# Side-chain swaps in a minibinder for a DinB family protein

Our target is a DinB family protein from unclassified Chloroflexota.

Target sequence: MRLRPVRGLGGDRLARDRALARRDRFRARRARRDPRSRKARPARTISGVTERLGYDEDKAFLLADDAATIARIVRTVPAARLRSTKIGDWTALEVIGHVADSAEIFADRVQRCQVEDNPRLDSYDQDALQLERRNNDREPMELSKRLSAAHARIVQLLQRPGAAARAGTHSAWGQVDAGHFATYQADHAHGHTSEVAALFPPNR

Starting minibinder sequence: MSDDKNTLTLKVKAFGFISAMLVVEFGKRNGIRFLIKNEEIVILYDVTEKQYEEFIEYALENGLDVEVEVIERK

Co-folded model of the target and the binder:
């Protein structure tokens, strides 16, 4: 367990931060708190930010709004353009398919939290799934409909009182709840949807 | 000349949900475009050197469990 960052310059906190920033790699690790430090109040800062990480109406809206954005894009952009326009290593259609696949995985995770007692939920390999699914060969409307249905399912599952607080254990995240899965999918889908939307702005 | 043109792309591997989503929160609060690649990796785009110094301080002060790699310098 690493307890301290690398120090490059004279102990000045700004000089340390500048030295670390000049490196191509940086490692910070949650260390046990220095018992002598009165400034070690990460729980209070984390608590305030952690409350914003919870599932709420803004996340529910985002899930629905991004699905609607993708639906508009697949209705108005020729499939050939979606299949040939690159976003990094994938095409736009592959990104859309990835978001549909993740939406279904996260909807299933949310549902398992409702029906099982603290289910164990494993990470998935998105690159392997993309190869297996062959999303660039699929119909854009099919992918959009799957995305919309999955996001609607998440919203519906979490409308019941207490649903978002239902626990699950994730292989990479440890102890979390259904609301955390939904929040992650909302922000994850939004990042990808924004990338696609930037390439295909709406016609007026 | 503008130092705003000297930007970095950061690949941040986070260990745990709290750390991952606090990286996202840093991006949101500072107007930094981000992408969640998977359950462990957040990409921060177009990060100025000053913003990266601020991120390092944020990570250390909030006890984030992260590995950061600069994967592009513009």
């Amino acid at each position: 367990m690493r307890l301290r960052p690398v120090r490059g310059l004279g102990g000045d906190r700004l000089a340390r931060d500048r030295a670390l920033a000049r490196r191509d790699r940086f490692r910070a690790r949650r260390a046990r708190r220095d018992p002598r430090s009165r400034k070690a109040r990460p729980a209070r800062t984390i608590s305030g930010v952690t409350e914003r990480l919870g599932y709420d109406e803004d996340k529910a809206f985002l899930l629905a709004d991004d699905a609607a954005t993708i639906a508009r894009i697949v209705r108005t952009v020729p499939a050939a353009r979606l299949r040939s326009t690159k976003i990094g290593d994938w095409t736009a259609l592959e990104v859309i398919g990835h978001v549909a696949d993740s939406a279904e995985i996260f909807a299933d995770r949310v549902q398992r939290c409702q029906v099982e007692d603290n289910p164990r939920l494993d990470s998935y390999d998105q690159d392997a799934l993309q190869l297996e699914r062959r999303n660039n060969d699929r119909e854009p409307m099919e992918l959009s409909k799957r995305l919309s249905a999955a996001h609607a399912r998440i919203v519906q599952l979490l409308q019941r009182p207490g649903a978002a607080a239902r626990a699950g254990t994730h292989s990479a995240w440890g102890q979390v709840d259904a609301g955390h899965f939904a929040t992650y999918q909302a922000d994850h889908a939004h990042g990808h949807t924004s990338e696609v939307a930037a390439l295909f702005p709406p016609n007026r | 000349m503008s130092d705003d043109k000297n930007t970095l792309t950061l690949k941040v591997k986070a260990f745990g949900f709290i750390s991952a989503m606090l990286v996202v929160e840093f991006g949101k609060r500072n107007g930094i475009r981000f992408l969640i690649k998977n359950e462990e990796i957040v990409i921060l785009y177009d990060v100025t050197e000053k913003q990266y110094e601020e991120f390092i301080e944020y990570a250390l002060e909030n006890g984030l469990d992260v590995e950061v790699e600069v994967i592009e310098r513009k």

Every structure and every effect on binding described here comes from a predictive model, and none from an experiment.

## 1. Phe34→Trp

Let's begin on the binder's second strand with Phe34→Trp, which enlarges an aromatic ring that has no consistent contact with the target.

This candidate ranks worse than the start, and the model cannot place it reliably. Perhaps the bigger ring is hard to accommodate in this sequence, but we have no contacts to check that against. The starting sequence remains our working design.

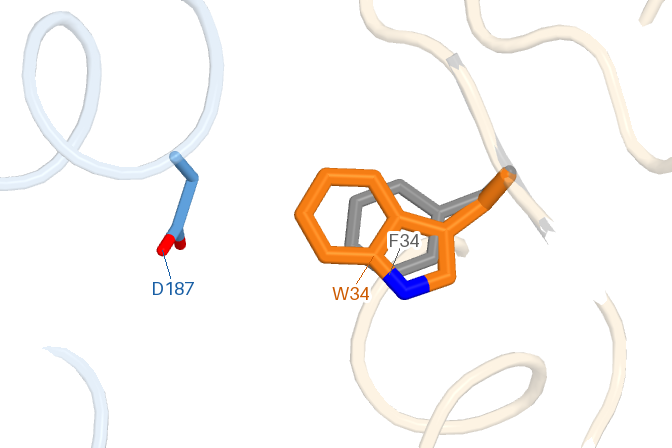
Phe34→Trp overlaid on the earlier pose near target Asp187, with the old side chain in gray, the new one in orange and the target in blue. In every panel, a dashed line is a polar contact in that particular model; the text counts only contacts that most of the models share.

## 2. Glu53→Asp

Over on the second helix, binder Glu53 rests against target Asp17 and Arg18. Glu53→Asp keeps the charge and shortens the side chain by one carbon.

Predicted binding is unchanged. The aspartate makes no lasting contact, and binder Tyr52 and Ile56 lose packing around target Leu20 and Ala21. The interface seems able to spare these contacts, but we gain nothing, so glutamate stays.

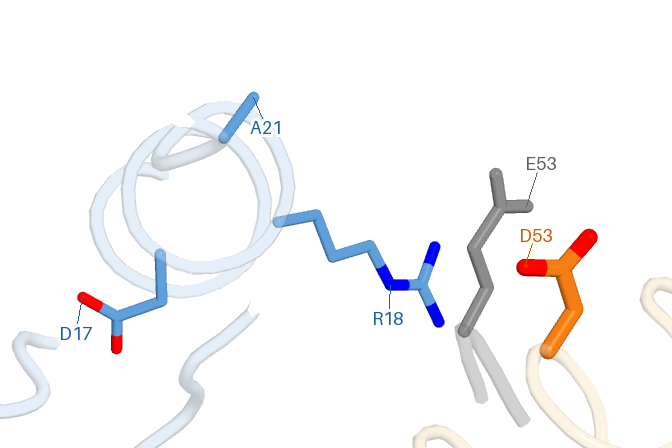
Glu53→Asp with target Asp17, Arg18 and Ala21.

## 3. Tyr52→Arg

Next door, binder Tyr52 lies against target Ala21. What happens with Tyr52→Arg, which trades the ring for a flexible, positively charged chain?

The swap is predicted to impair binding, and no dependable pose emerges. A plausible reason is that this stretch of the target is already rich in arginine, so we may be giving up packing and adding repulsion. We keep the tyrosine.

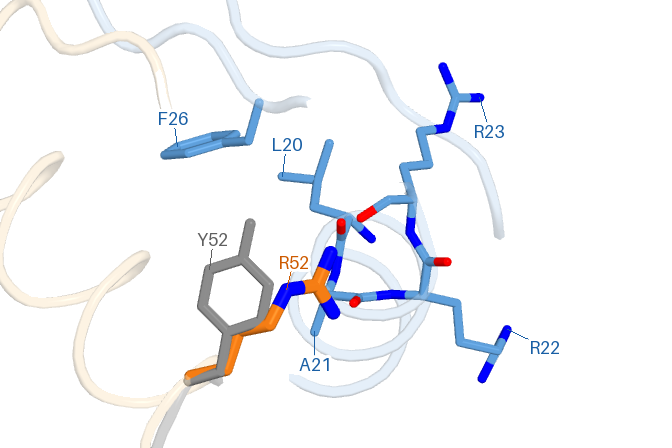
Tyr52→Arg overlaid on the earlier pose, beside target Leu20, Ala21, Arg22, Arg23 and Phe26.

## 4. Ala20→Leu

Now we turn to the binder's first helix, where Ala20 makes no regular contact with the target. Ala20→Leu replaces its methyl group with a branched hydrocarbon chain.

This candidate ranks far better. The leucine settles against target Trp173 and Tyr184, and binder Glu39 picks up a contact with target Phe106. Aromatic rings make good partners for leucine, which probably fills a hydrophobic space that alanine leaves open. This becomes the working design.

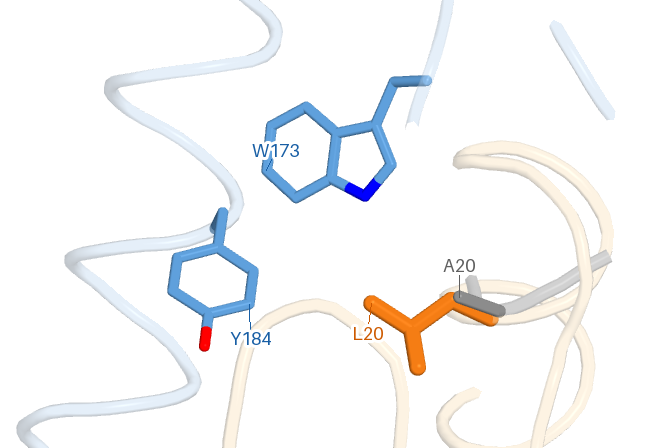
Ala20→Leu with target Trp173 and Tyr184.

## 5. Val68→Tyr

On the fourth strand, binder Val68 meets target Phe26 through both packing and a hydrogen bond between their backbones. Val68→Tyr puts a large ring there.

By the model, the candidate is about as likely to bind as the working design. Tyrosine touches target Asp24 and Phe26, but the backbone bond disappears, the pose shifts, and the binder's second helix loses some packing. Gains and losses may simply cancel, and we stay with valine.

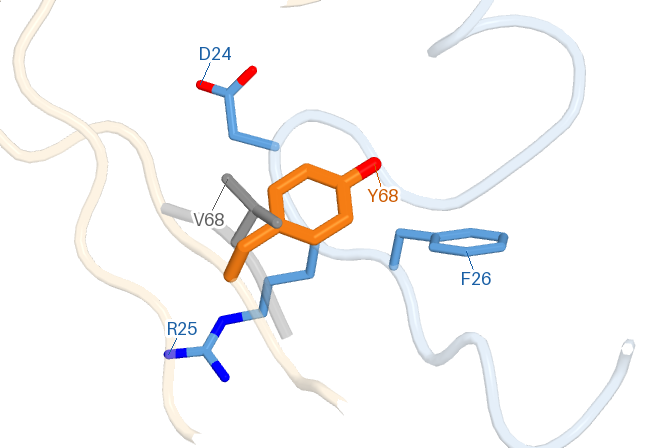
Val68→Tyr with target Asp24, Arg25 and Phe26.

## 6. Lys37→His

Back on the second strand, binder Lys37 forms a backbone hydrogen bond with target Gln126. Lys37→His substitutes a shorter, mostly neutral ring.

Predicted binding is sharply reduced, and the model no longer finds a convincing placement. Histidine has the same backbone, so that bond alone doesn't explain the result. Lysine's charge might suit nearby target Asp127, or the ring might disturb the strand, but both are guesses. Lysine stays.

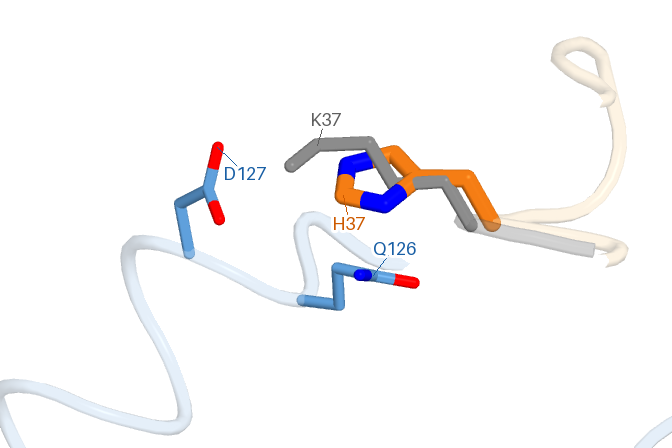
Lys37→His with target Gln126 and Asp127.

## 7. Ile18→Arg

In the first helix, binder Ile18 makes a hydrophobic contact with target Ile46. With Ile18→Arg, that side chain becomes longer and charged.

The swap is predicted to strengthen binding. Yet the contact with target Ile46 is gone, and the arginine only grazes target Leu53, so the contacts offer no clear explanation. Possibly a partly exposed position suits a side chain whose tip can reach water. Arg18 joins Leu20 in the working design.

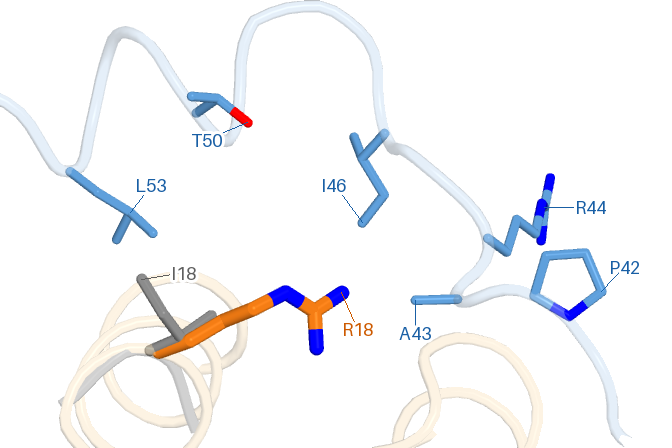
Ile18→Arg among target Pro42, Ala43, Arg44, Ile46, Thr50 and Leu53.

## 8. Phe34→Trp

Here we meet Phe34→Trp again, now in a binder carrying Leu20 and Arg18. The phenylalanine on the second strand still has no consistent partner on the target.

This time predicted binding is improved, and we carry the swap forward. Tryptophan lies against target Asp187, His190 and Gly191, while binder Arg33 gains a salt bridge to target Glu195. Binder Glu25 also ends up near the like charge of target Asp187, apparently a tolerable cost.

Why the different answer? Glycine leaves room on a helix surface for a broad ring, and perhaps tryptophan can use that room only once the binder is well seated. We can't tell which of the two intervening swaps matters, but we can see that a swap's effect depends on the sequence around it.

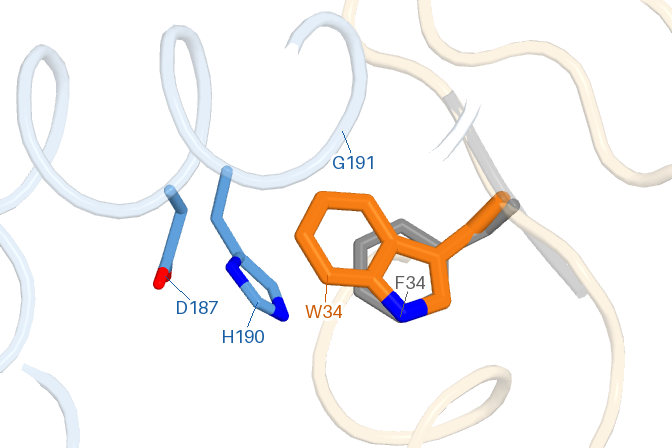
Phe34→Trp with target Asp187, His190 and Gly191.

## 9. Gly63→Arg

Binder Gly63 sits in a loop and just brushes target Arg30. Gly63→Arg gives it a long, positive side chain.

The candidate ranks about level with the working design. Arginine reaches target Ala43, and the contacts around target Arg27 rearrange: binder Glu67 gains a salt bridge to it, while binder Phe15, Asp65 and Val66 lose their links to it. That looks like a reshuffle with no net benefit, so we keep glycine.

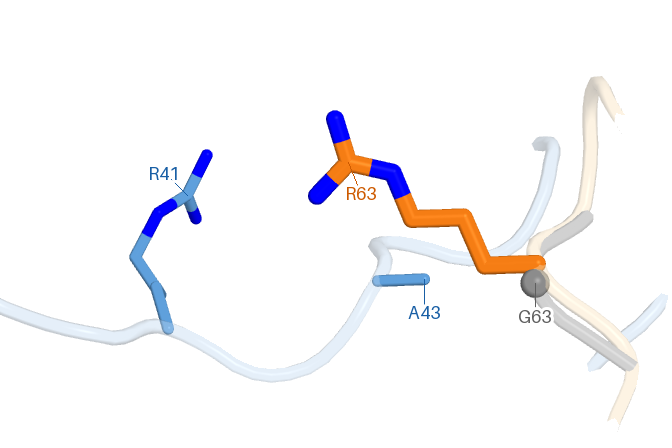
Gly63→Arg with target Arg41 and Ala43.

## 10. Leu22→Ile

Binder Leu22, in the first helix, nestles against target Val49 and Leu53. Leu22→Ile moves the side chain's branch closer to the backbone.

We see no real change in predicted binding. Isoleucine only skims the same partners, and binder Glu57 loses its salt bridge to target Arg16. The exact fit here appears to matter little, at least between these two hydrophobic residues. Leucine remains.

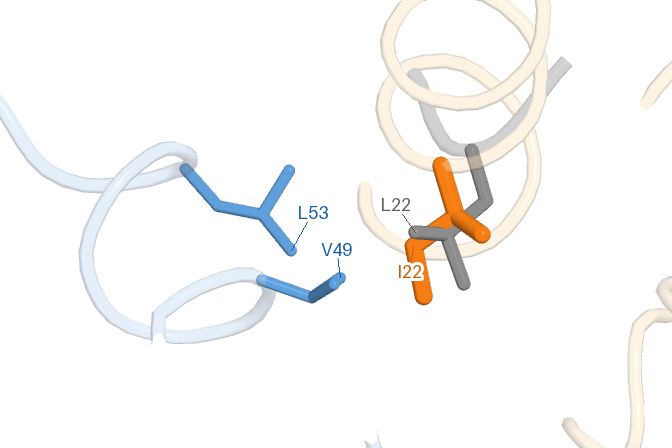
Leu22→Ile with target Val49 and Leu53.

## 11. Glu57→Lys

Consider binder Glu57 itself, on the second helix. It forms salt bridges with target Arg13 and Arg16, but also sits near the negative target Asp17. Glu57→Lys reverses its charge.

Predicted binding holds steady. Lysine finds no stable partner, binder Glu61 loses its bridge to target Arg13, and binder Glu53 leaves target Asp17. Salt bridges exposed to water often contribute little, and relief of the repulsion may offset their loss. The working design keeps glutamate.

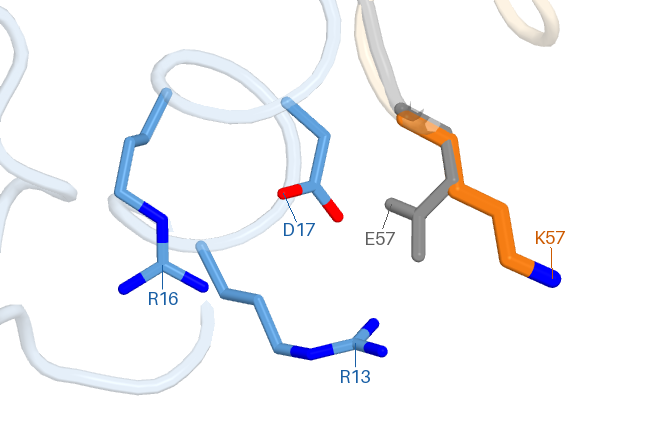
Glu57→Lys with target Arg13, Arg16 and Asp17.

## 12. Leu35→Ile

On the second strand, binder Leu35 contacts target Gly191, His192 and Glu195. Leu35→Ile changes its shape while preserving its size.

The ranking is essentially the same. Isoleucine, which is generally comfortable in strands, meets the same target residues and presumably does the same job. We leave leucine in place.

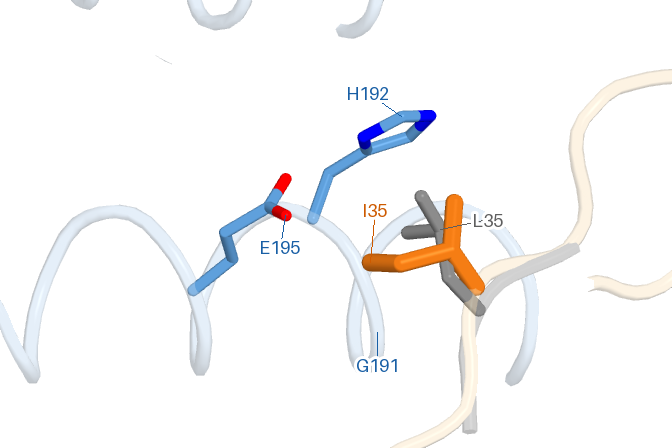
Leu35→Ile with target Gly191, His192 and Glu195.

## 13. Glu69→His

Binder Glu69, on the fourth strand, lies along target Arg25 and forms a salt bridge with it. Glu69→His removes the negative charge.

The model finds this candidate neither more nor less likely to bind. Histidine still leans on target Arg25, without the bridge, and binder Glu53 and Glu57 shed some packing. The charge pair seems dispensable, and the working design stays as it is.

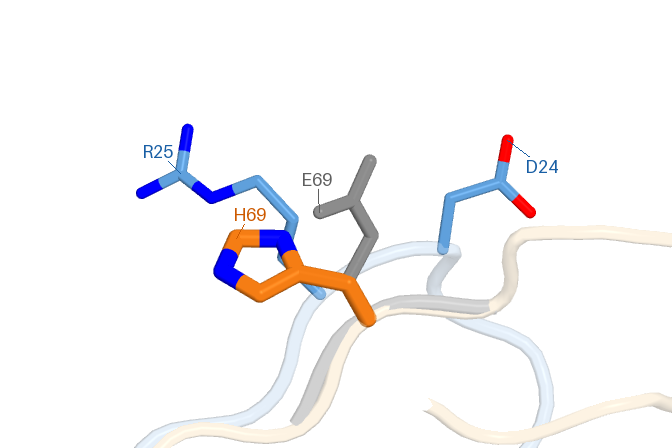
Glu69→His with target Asp24 and Arg25.

## 14. Glu25→Arg

In the first helix, binder Glu25 makes a salt bridge with target Arg52 and lies near the negative target Asp187. Glu25→Arg flips its charge and adds length.

This swap is predicted to weaken binding severely, leaving no trustworthy pose. Arginine would probably face repulsion from target Arg52, and perhaps target Lys59, and its bulk may also be a problem. Compare that with binder position 57: similar contacts can hide very different tolerances. We keep Glu25.

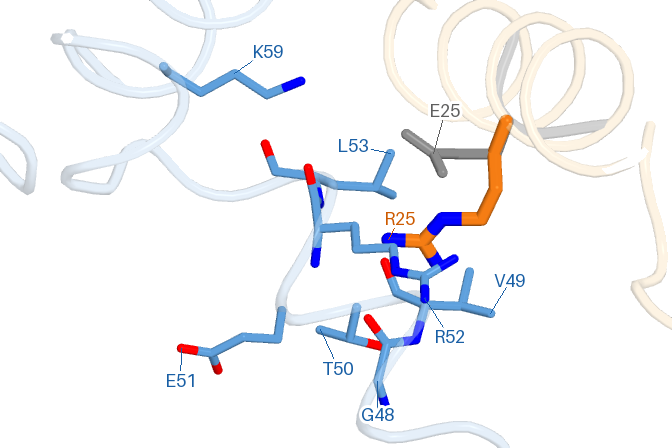
Glu25→Arg overlaid on the earlier pose, near target Val49, Glu51, Arg52, Leu53 and Lys59.

## 15. Gly63→Glu

We return to the loop where binder Gly63 lightly touches target Arg30. Gly63→Glu introduces a negative side chain.

Predicted binding is unchanged. Glutamate rests against target Arg30 without forming a salt bridge. Binder Tyr52 and Phe55 gain contact with target Phe26, while binder Glu57 loses packing on target Arg13. Since neither charge makes a difference at position 63, it appears permissive, and glycine stays.

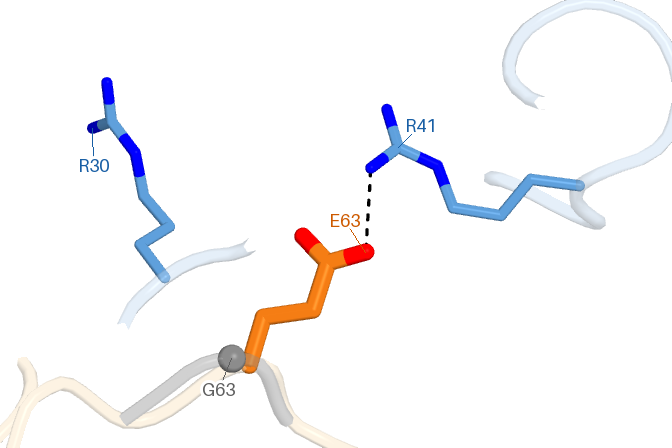
Gly63→Glu with target Arg30 and Arg41.

## What this target wants from a binder

The best design overall carries Ile18→Arg, Ala20→Leu and Phe34→Trp. It ranks far better than the start, and the model is confident in its interface.

Final sequence: MSDDKNTLTLKVKAFGFRSLMLVVEFGKRNGIRWLIKNEEIVILYDVTEKQYEEFIEYALENGLDVEVEVIERK

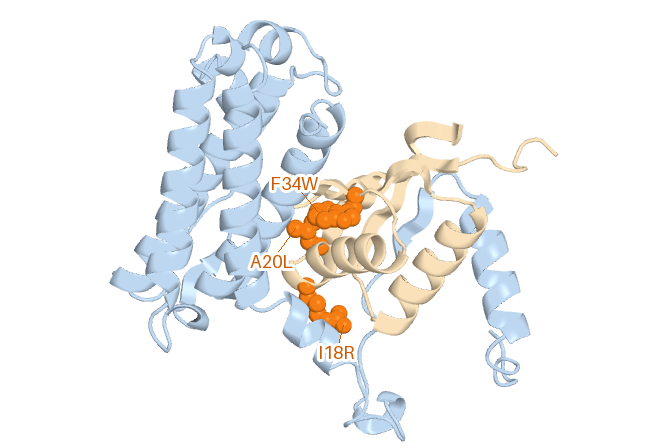
The final complex, with the target in pale blue, the binder in pale orange, and binder side chains Arg18, Leu20 and Trp34 as orange spheres.

So what do the predictions favor? Above all, they favor a hydrophobic side chain such as leucine at binder position 20, long enough to reach target Trp173 and Tyr184. They prefer arginine to isoleucine at binder position 18, for unclear reasons. With both present, they favor tryptophan at binder position 34, against the target helix around Gly191.

They also favor keeping the binder's acidic Glu25 opposite target Arg52, its Lys37 beside target Gln126, and its aromatic Tyr52 against target Ala21. The swaps to avoid are Glu25→Arg and Lys37→His, followed by Tyr52→Arg. Binder positions 22, 35, 53, 57, 63, 68 and 69 tolerate the swaps tried without benefiting from them. By the model, the largest effects lie on the binder's first helix and second strand, where the aim is to fill hydrophobic space while preserving Glu25 and Lys37.